Reading an antibody interface with a DUF2960 protein

The starting design is an antibody Fv modelled against a largely helical patch of a DUF2960 domain-containing protein from Ferrimonadaceae. Every structure and outcome here is a computed prediction, not a laboratory measurement.

Target: MALKLQYTYKGHTKVVGYANDKHHSMFEAAAAAEGLDLKRYQMLEQQVQMSTRDKKAHRDFRDNYFRDLGFSDIQVIRDEA

Starting design: VH: DVQLQESGPSLVKPSQTLSLTCSVTGDSSLIIFWSWIRKFPGNRLEYMGYVDWDGKAKYNPSLKSRISITRDTSKNQYYLDLNSVTTEDTATYYCANISLGYWGQGTLVTVSA VL: DIVLTQSPATLSVTPGNSVSLSCRASQSVSNRLHWYQQKSHESPRLLIKYASERASGIPSRFRGRGRGTRFRLSINSVETEDFGMYFCQQNNRFPLTFGGGTKLEIK

Predicted complex (target, then binder):
């Protein structure tokens, strides 16, 4: 039943505990686990929100930003019972 | 700080293409959307469209494929081309980033024979 | 296109008094309604985002409220620097659209 967050950061794969109500998304949780500041991301993402409602554009911006930070394969997983 | 400034001709003849440049100075890394808006005589504002960080553009359907918005990121310049202009295209043209509230000073373009 | 109708077209006020400007949308824009000020010979200035959130550097005398199709911008104790045009703008549906404006002038 426990949720875990798995991600690769700069070539190193990690698994940490994931509390869905602590963070708004698995991307924010991954950044927090690496101690990264997301203020700049949030400022830029606001422009996407105010400029377009295209879901693909929103997704592409987020995915590219986190990839450029060094992330890949961010996912929520659950332990087997 | 970020500054946007429009440049281009102030007079264009009917049927020609109106071409404007938006130059971005200061901390340009904060801008990932570039919009063009025009203000007609009588204070009516029309959103024309944008180009984004990925080079993709979206245009107001009212401009019926007459419009092109492009960019040259190496120069921090963004371009408006409006084809086949008529006197009804006379307006003050602004480049802007809507979400951050940055607008250029505006440039009046008159379309007249 | 979503039509934004602003009223009144002109509002005359003595400095120190308070005013309220109206913006009505032809269909719901949720809270995606924003307010701009434009003074003579100046570019538009963003005042309010998302119906009620003041933009950076905007004095607290400017207050926005509303949701859906009816929105208001209030200016408490109007100052001489506040005279000019006020526009509402929606970004709930492309193309983005602006209202026709309210001119705030000295009485």
């Amino acid at each position: 039943m426990a949720l875990k967050l798995q991600y690769t950061y700069k070539g190193h794969t990690k698994v940490v505990g994931y509390a869905n109500d602590k963070h708004h998304s698995m991307f924010e949780a991954a950044a927090a686990a690496e101690g990264l500041d997301l203020k700049r991301y949030q400022m830029l993402e606001q422009q996407v929100q105010m400029s377009t409602r295209d879901k693909k554009a929103h997704r592409d911006f987020r995915d590219n930003y986190f990839r450029d930070l060094g992330f890949s394969d961010i996912q929520v997983i659950r332990d087997e019972a | 700080d970020v500054q946007l400034q429009e440049s281009g001709p102030s007079l264009v003849k009917p049927s020609q293409t109106l071409s404007l440049t938006c130059s971005v100075t200061g901390d340009s890394s904060l801008i990932i959307f570039w919009s063009w808006i025009r203000k007609f005589p009588g204070n009516r504002l029309e959103y024309m469209g944008y180009v984004d960080w990925d080079g993709k553009a979206k245009y107001n359907p009212s401009l019926k494929s007459r419009i092109s918005i492009t960019r040259d990121t190496s120069k921090n310049q963004y371009y408006l081309d409006l084809n086949s202009v008529t006197t009804e295209d006379t307006a003050t043209y602004y480049c802007a980033n809507i979400s951050l509230g940055y607008w250029g000073q505006g440039t009046l373009v008159t379309v007249s024979a | 296109d979503i039509v934004l109708t602003q009223s009144p077209a002109t509002l005359s006020v003595t400095p120190g008094n308070s005013v309220s400007l109206s913006c009505r949308a032809s269909q719901s824009v949720s809270n995606r309604l924003h307010w701009y000020q434009q003074k003579s010979h100046e570019s538009p200035r963003l005042l309010i985002k998302y119906a009620s959130e003041r933009a950076s550097g905007i004095p607290s005398r400017f207050r926005g409220r509303g949701r859906g199709t009816r929105f208001r911008l209030s200016i408490n104790s109007v100052e001489t620097e506040d005279f000019g045009m006020y526009f509402c703008q929606q970004n709930n549906r492309f193309p983005l659209t602006f209202g026709g404006g309210t001119k705030l002038e000295i009485k």

H: and L: mark the heavy and light chains, each numbered sequentially; unprefixed residues belong to the target. H:Leu30, H:Ile32 and H:Asn97 hydrogen-bond to Gln47, while H:Ile32 and H:Trp53 lie against Phe61. H:Ser29 reaches Arg40, and the light chain meets Met50 and Arg53. Each variant is compared with the template, the best design so far.

Q: Does H:S29I + L:Y50D + L:N92G give the target a stronger partner?

A: No, a far weaker one is predicted. The mutations remove side chains that hydrogen-bond to Arg40 and Arg53 and put a charge beside Met50. No reliable pose emerges, so the cause stays open.

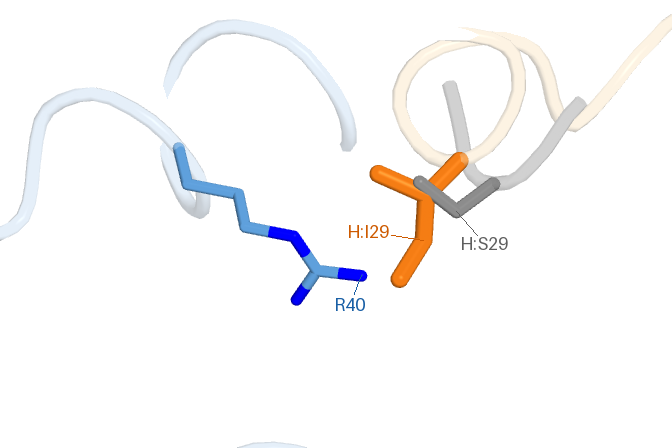
H:S29I near Arg40, with the old side chain gray, the new one orange and target residues blue. Each close-up shows one of several predicted models, with close polar atoms joined by dashes; the discussion ignores those that don't recur across predictions.

Q: Which way does H:W53Y + H:D54K shift affinity?

A: Upward, by prediction, and this becomes the template. In the second heavy loop, H:Tyr53 keeps Phe61 but gives up Val48 and Ala57, while H:Lys54 makes no lasting contact. Elsewhere H:Asp27 gains a salt bridge to Arg40, which may help.

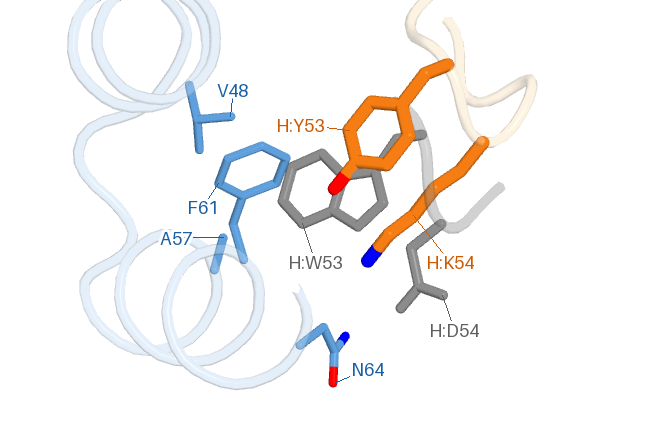
H:W53Y + H:D54K with Val48, Ala57, Phe61 and Asn64.

Q: Does H:L30M + H:I32E + H:S99K damage binding?

A: It does; predicted binding suffers badly, with no dependable pose. Charges replace H:Ile32, beside Leu44 and Phe61, and little H:Ser99, beside Gln47 and Met50. Burying them is plausibly costly.

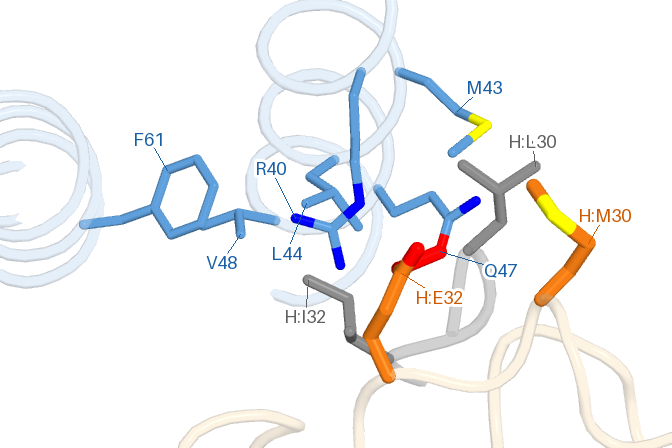
H:I32E and H:L30M with Arg40, Met43, Leu44, Gln47 and Phe61.

Q: Does H:F33Y + H:I98L + H:S99A make a stronger partner?

A: Yes, a stronger one is predicted, and it becomes the template. H:Tyr33 keeps the old ring's contacts with Gln47, Val48 and Ser51, and H:Leu98 grazes Met50. H:Ala99 trades a backbone hydrogen bond to Gln46 for packing, joined by H:Leu100. A snugger third heavy loop may explain the gain.

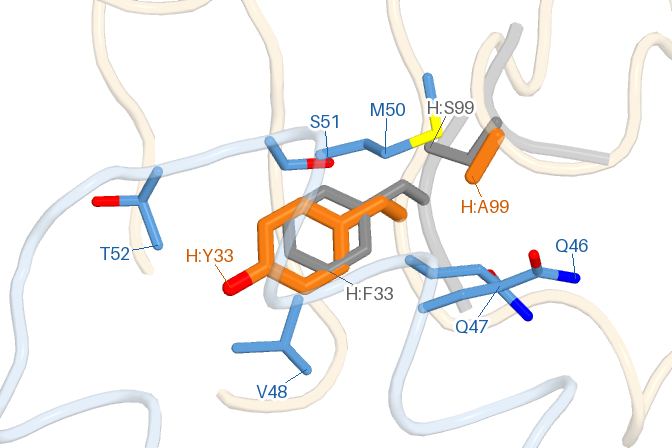
H:F33Y and H:S99A with Gln46, Gln47, Val48, Met50 and Ser51.

Q: Where does H:L30Y + H:Y53K move affinity?

A: Downward; it likely drops. H:Tyr30 keeps Met43 but leaves Arg40, and the H:Asp27 salt bridge goes. H:Lys53 loses Phe61, which an aromatic ring probably suits better.

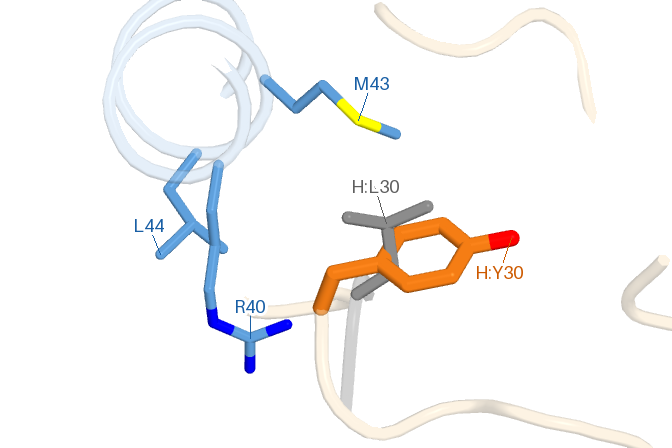
H:L30Y with Arg40, Met43 and Leu44.

Q: Is binding harmed by H:I32V + H:Y33F + L:Y50H?

A: Yes, severely in the model. H:Phe33 and L:His50 keep their predecessors' contacts, but the shorter H:Val32 no longer reaches Phe61. That gap is a suspect, though no variant isolates it.

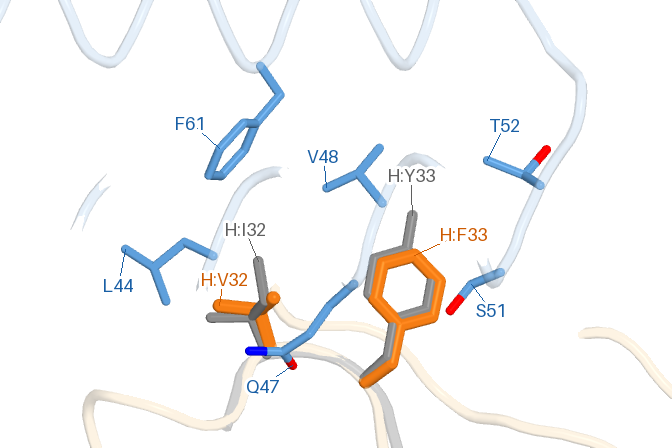
H:Y33F and H:I32V with Leu44, Gln47, Val48, Ser51 and Phe61.

Q: Would H:Y50M + L:R32M + L:Y50R bind more strongly than the template?

A: No, about equally, as computed, so the template stays. H:Met50 drops a marginal contact, and L:Arg50 only brushes Gln46 and Met50. L:Met32 gives up a hydrogen bond to Gln49 but touches Met50 and ends the like-charge pairing with Arg53, so the effects may cancel.

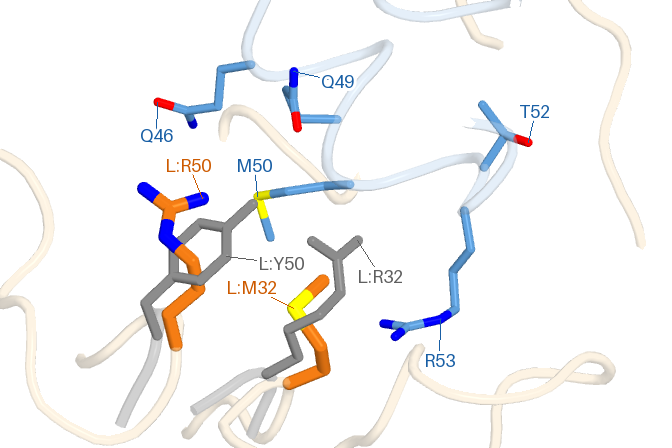
L:R32M and L:Y50R with Gln46, Gln49, Met50 and Arg53.

Q: In which direction does H:Y53F + H:A99D + H:L100P push affinity?

A: Neither; it is likely unchanged. H:Asp99 and H:Pro100 surrender most of their positions' packing along Met43, Gln46 and Gln47. H:Phe53 holds Phe61 and adds Asn64, and H:Lys54 pairs with Asp60, perhaps compensating.

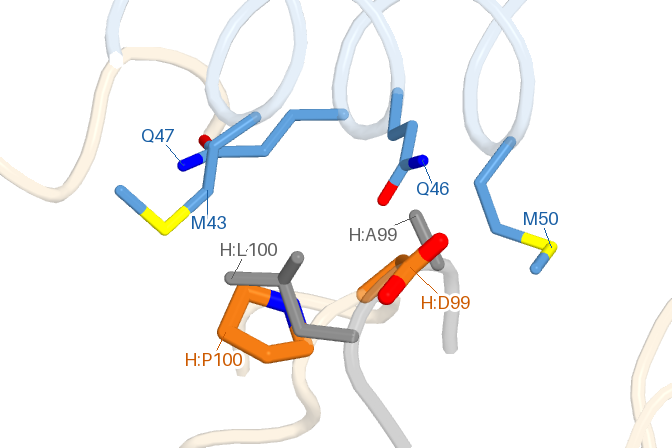
H:A99D and H:L100P with Met43, Gln46, Gln47 and Met50.

Q: Does binding suffer with H:A57T + L:N91S + L:L96H?

A: It doesn't; predicted binding improves, and this becomes the template. In the third light loop, L:Ser91 loses the hydrogen bond to Met50's backbone, but L:Arg32 picks one up. L:His96 newly rests against Ser51, a plausible polar match. H:Thr57 stays clear of the target.

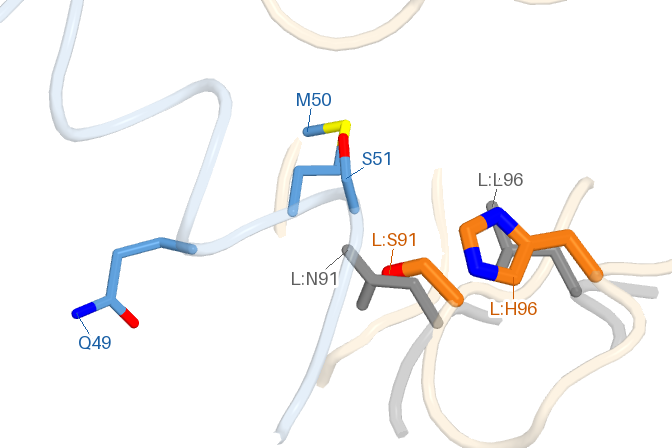
L:N91S and L:L96H with Gln49, Met50 and Ser51.

Q: Does the target find a stronger partner in H:D27L + H:I31G + H:L100S?

A: No, a much weaker one is predicted. H:Leu27 cannot form the Arg40 salt bridge, H:Ser100 leaves Met43, Gln46 and Gln47, and H:Gly31 stays marginal. Similar losses were tolerated in the H:L100P variant, so contacts explain this only partly.

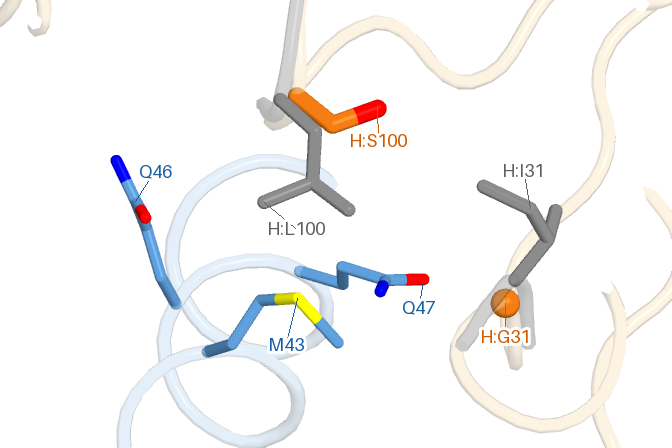
H:L100S and H:I31G with Met43, Gln46 and Gln47.

Q: How does affinity respond to H:I31F + H:Y33K + H:Y50F?

A: It likely drops. H:Lys33 hydrogen-bonds to Ser51 but abandons Gln47 and Val48, suggesting that a broad ring fits better. H:Phe31 still only skims Gln47, H:Phe50 loses a faint contact, and H:Ile32 slips off Phe61.

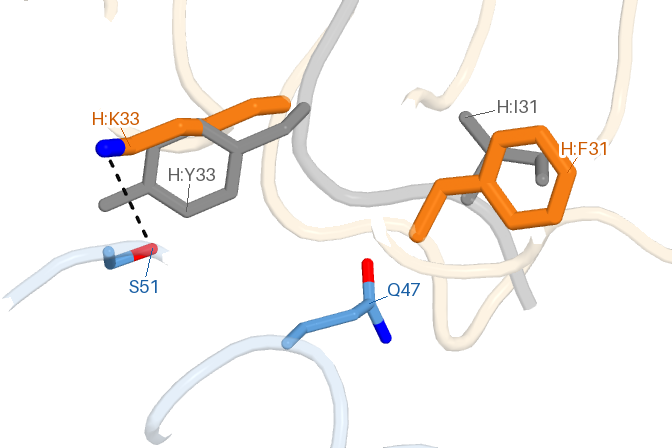
H:Y33K and H:I31F with Gln47 and Ser51, the old binder laid onto the new pose.

Q: Does H:L30I + L:R32I + L:Y50L weaken binding?

A: It doesn't; predicted binding is stable, and the template stays. H:Ile30 keeps leucine's contacts and adds Leu44. L:Ile32 loses hydrogen bonds to Gln49 and Met50, but L:Leu50 lies against both. These positions seem to accept aliphatic side chains.

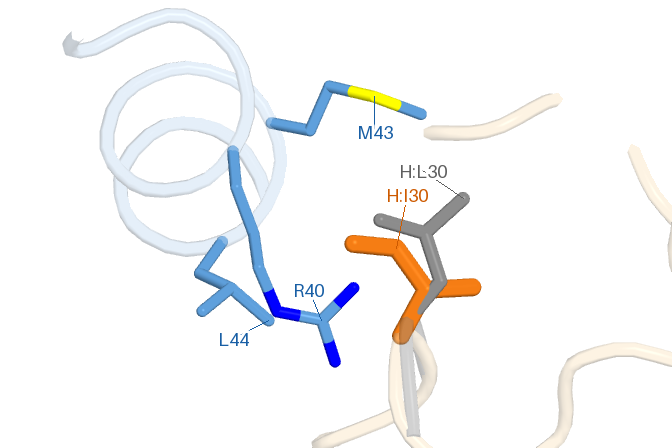
H:L30I with Arg40, Met43 and Leu44.

Q: Is H:L30Y + H:Y33H a stronger partner than the template?

A: No, it is modelled as far weaker. H:Tyr30 keeps leucine's contacts, yet the H:Asp27 salt bridge again disappears. H:His33 retains only Ser51, and both H:Ile32 and H:Tyr53 lose Phe61. The heavy chain's grip on the hydrophobic patch appears to loosen.

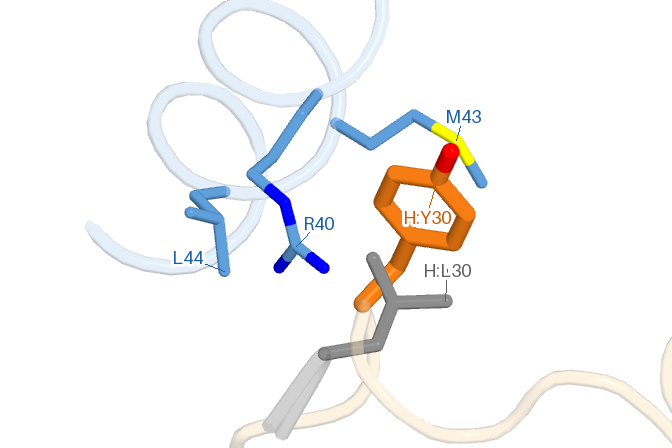
H:L30Y with Arg40, Met43 and Leu44.

Q: Which way does affinity go with H:S29G + H:Y50W + L:Y50L?

A: Neither way; it likely holds. H:Gly29 bonds to Arg40 through its backbone, H:Trp50 hydrogen-bonds to Ser51's backbone, and L:Leu50 shifts from Met50 to Gln46 and Gln49. New contacts may offset the loss of the H:Asp27 salt bridge.

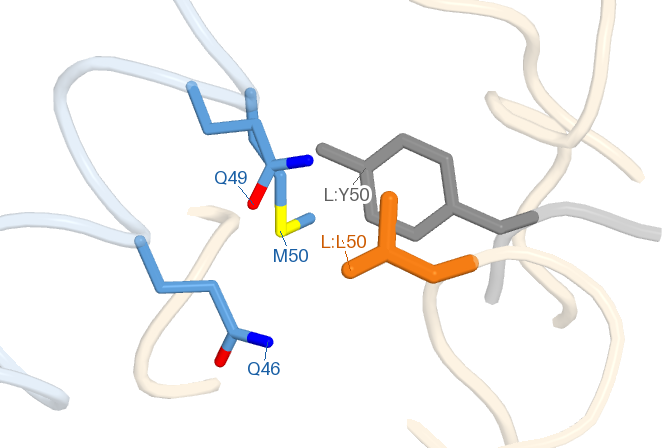
L:Y50L with Gln46, Gln49 and Met50.

Q: Does H:I32T + H:Y53V + L:Y50W hurt binding?

A: It does; predicted binding falls sharply. Polar H:Thr32 adds a hydrogen bond to Gln47 but loses Leu44 and Phe61, and H:Val53 also misses Phe61. L:Trp50 adds Gln49, which apparently cannot repay the lost hydrophobic contact.

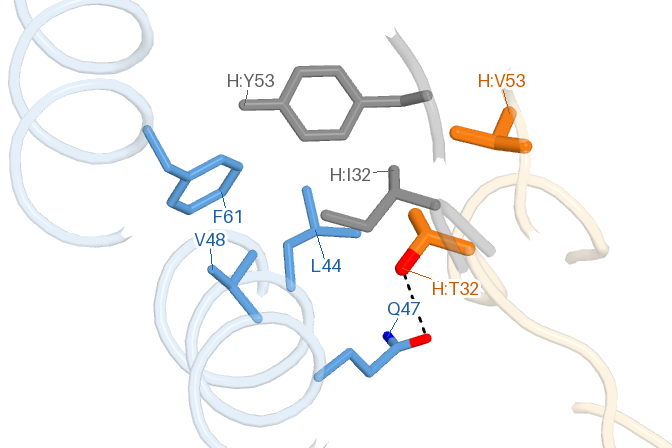
H:I32T and H:Y53V with Leu44, Gln47, Val48 and Phe61.

The best design carries H:F33Y + H:W53Y + H:D54K + H:A57T + H:I98L + H:S99A + L:N91S + L:L96H. It has a confidently modelled interface and is predicted to bind far better than the start.

Final design: VH: DVQLQESGPSLVKPSQTLSLTCSVTGDSSLIIYWSWIRKFPGNRLEYMGYVDYKGKTKYNPSLKSRISITRDTSKNQYYLDLNSVTTEDTATYYCANLALGYWGQGTLVTVSA VL: DIVLTQSPATLSVTPGNSVSLSCRASQSVSNRLHWYQQKSHESPRLLIKYASERASGIPSRFRGRGRGTRFRLSINSVETEDFGMYFCQQSNRFPHTFGGGTKLEIK

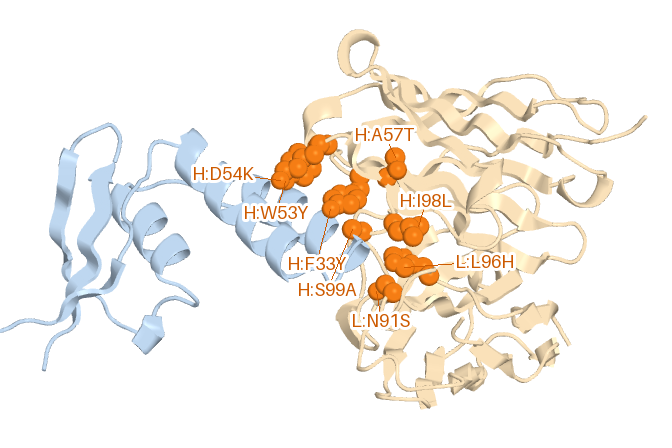
The final complex, target pale blue and binder pale orange, with side chains that differ from the start as orange spheres.

The predictions favor a binder that rings Gln47 with hydrogen bonds and covers Leu44, Val48 and Phe61. That means isoleucine at H:32, tyrosine at H:33, an aromatic at H:53 and leucine or isoleucine at H:30. The best design also sets H:Ala99 and H:Leu100 along the helix and L:His96 against Ser51. Around the edge, H:Asp27 pairs with Arg40, H:Lys54 with Asp60 and H:Lys56 with Asp54, though the Arg40 bridge is sometimes dispensable. H:50 and L:32 appear tolerant.

Since mutations came in groups, the warnings are inferences too: avoid shorter or polar side chains at H:32, lysine or histidine at H:33, tyrosine at H:30 and non-aromatic residues at H:53. Every variant that visibly loses a contact with Phe61 is predicted to bind worse.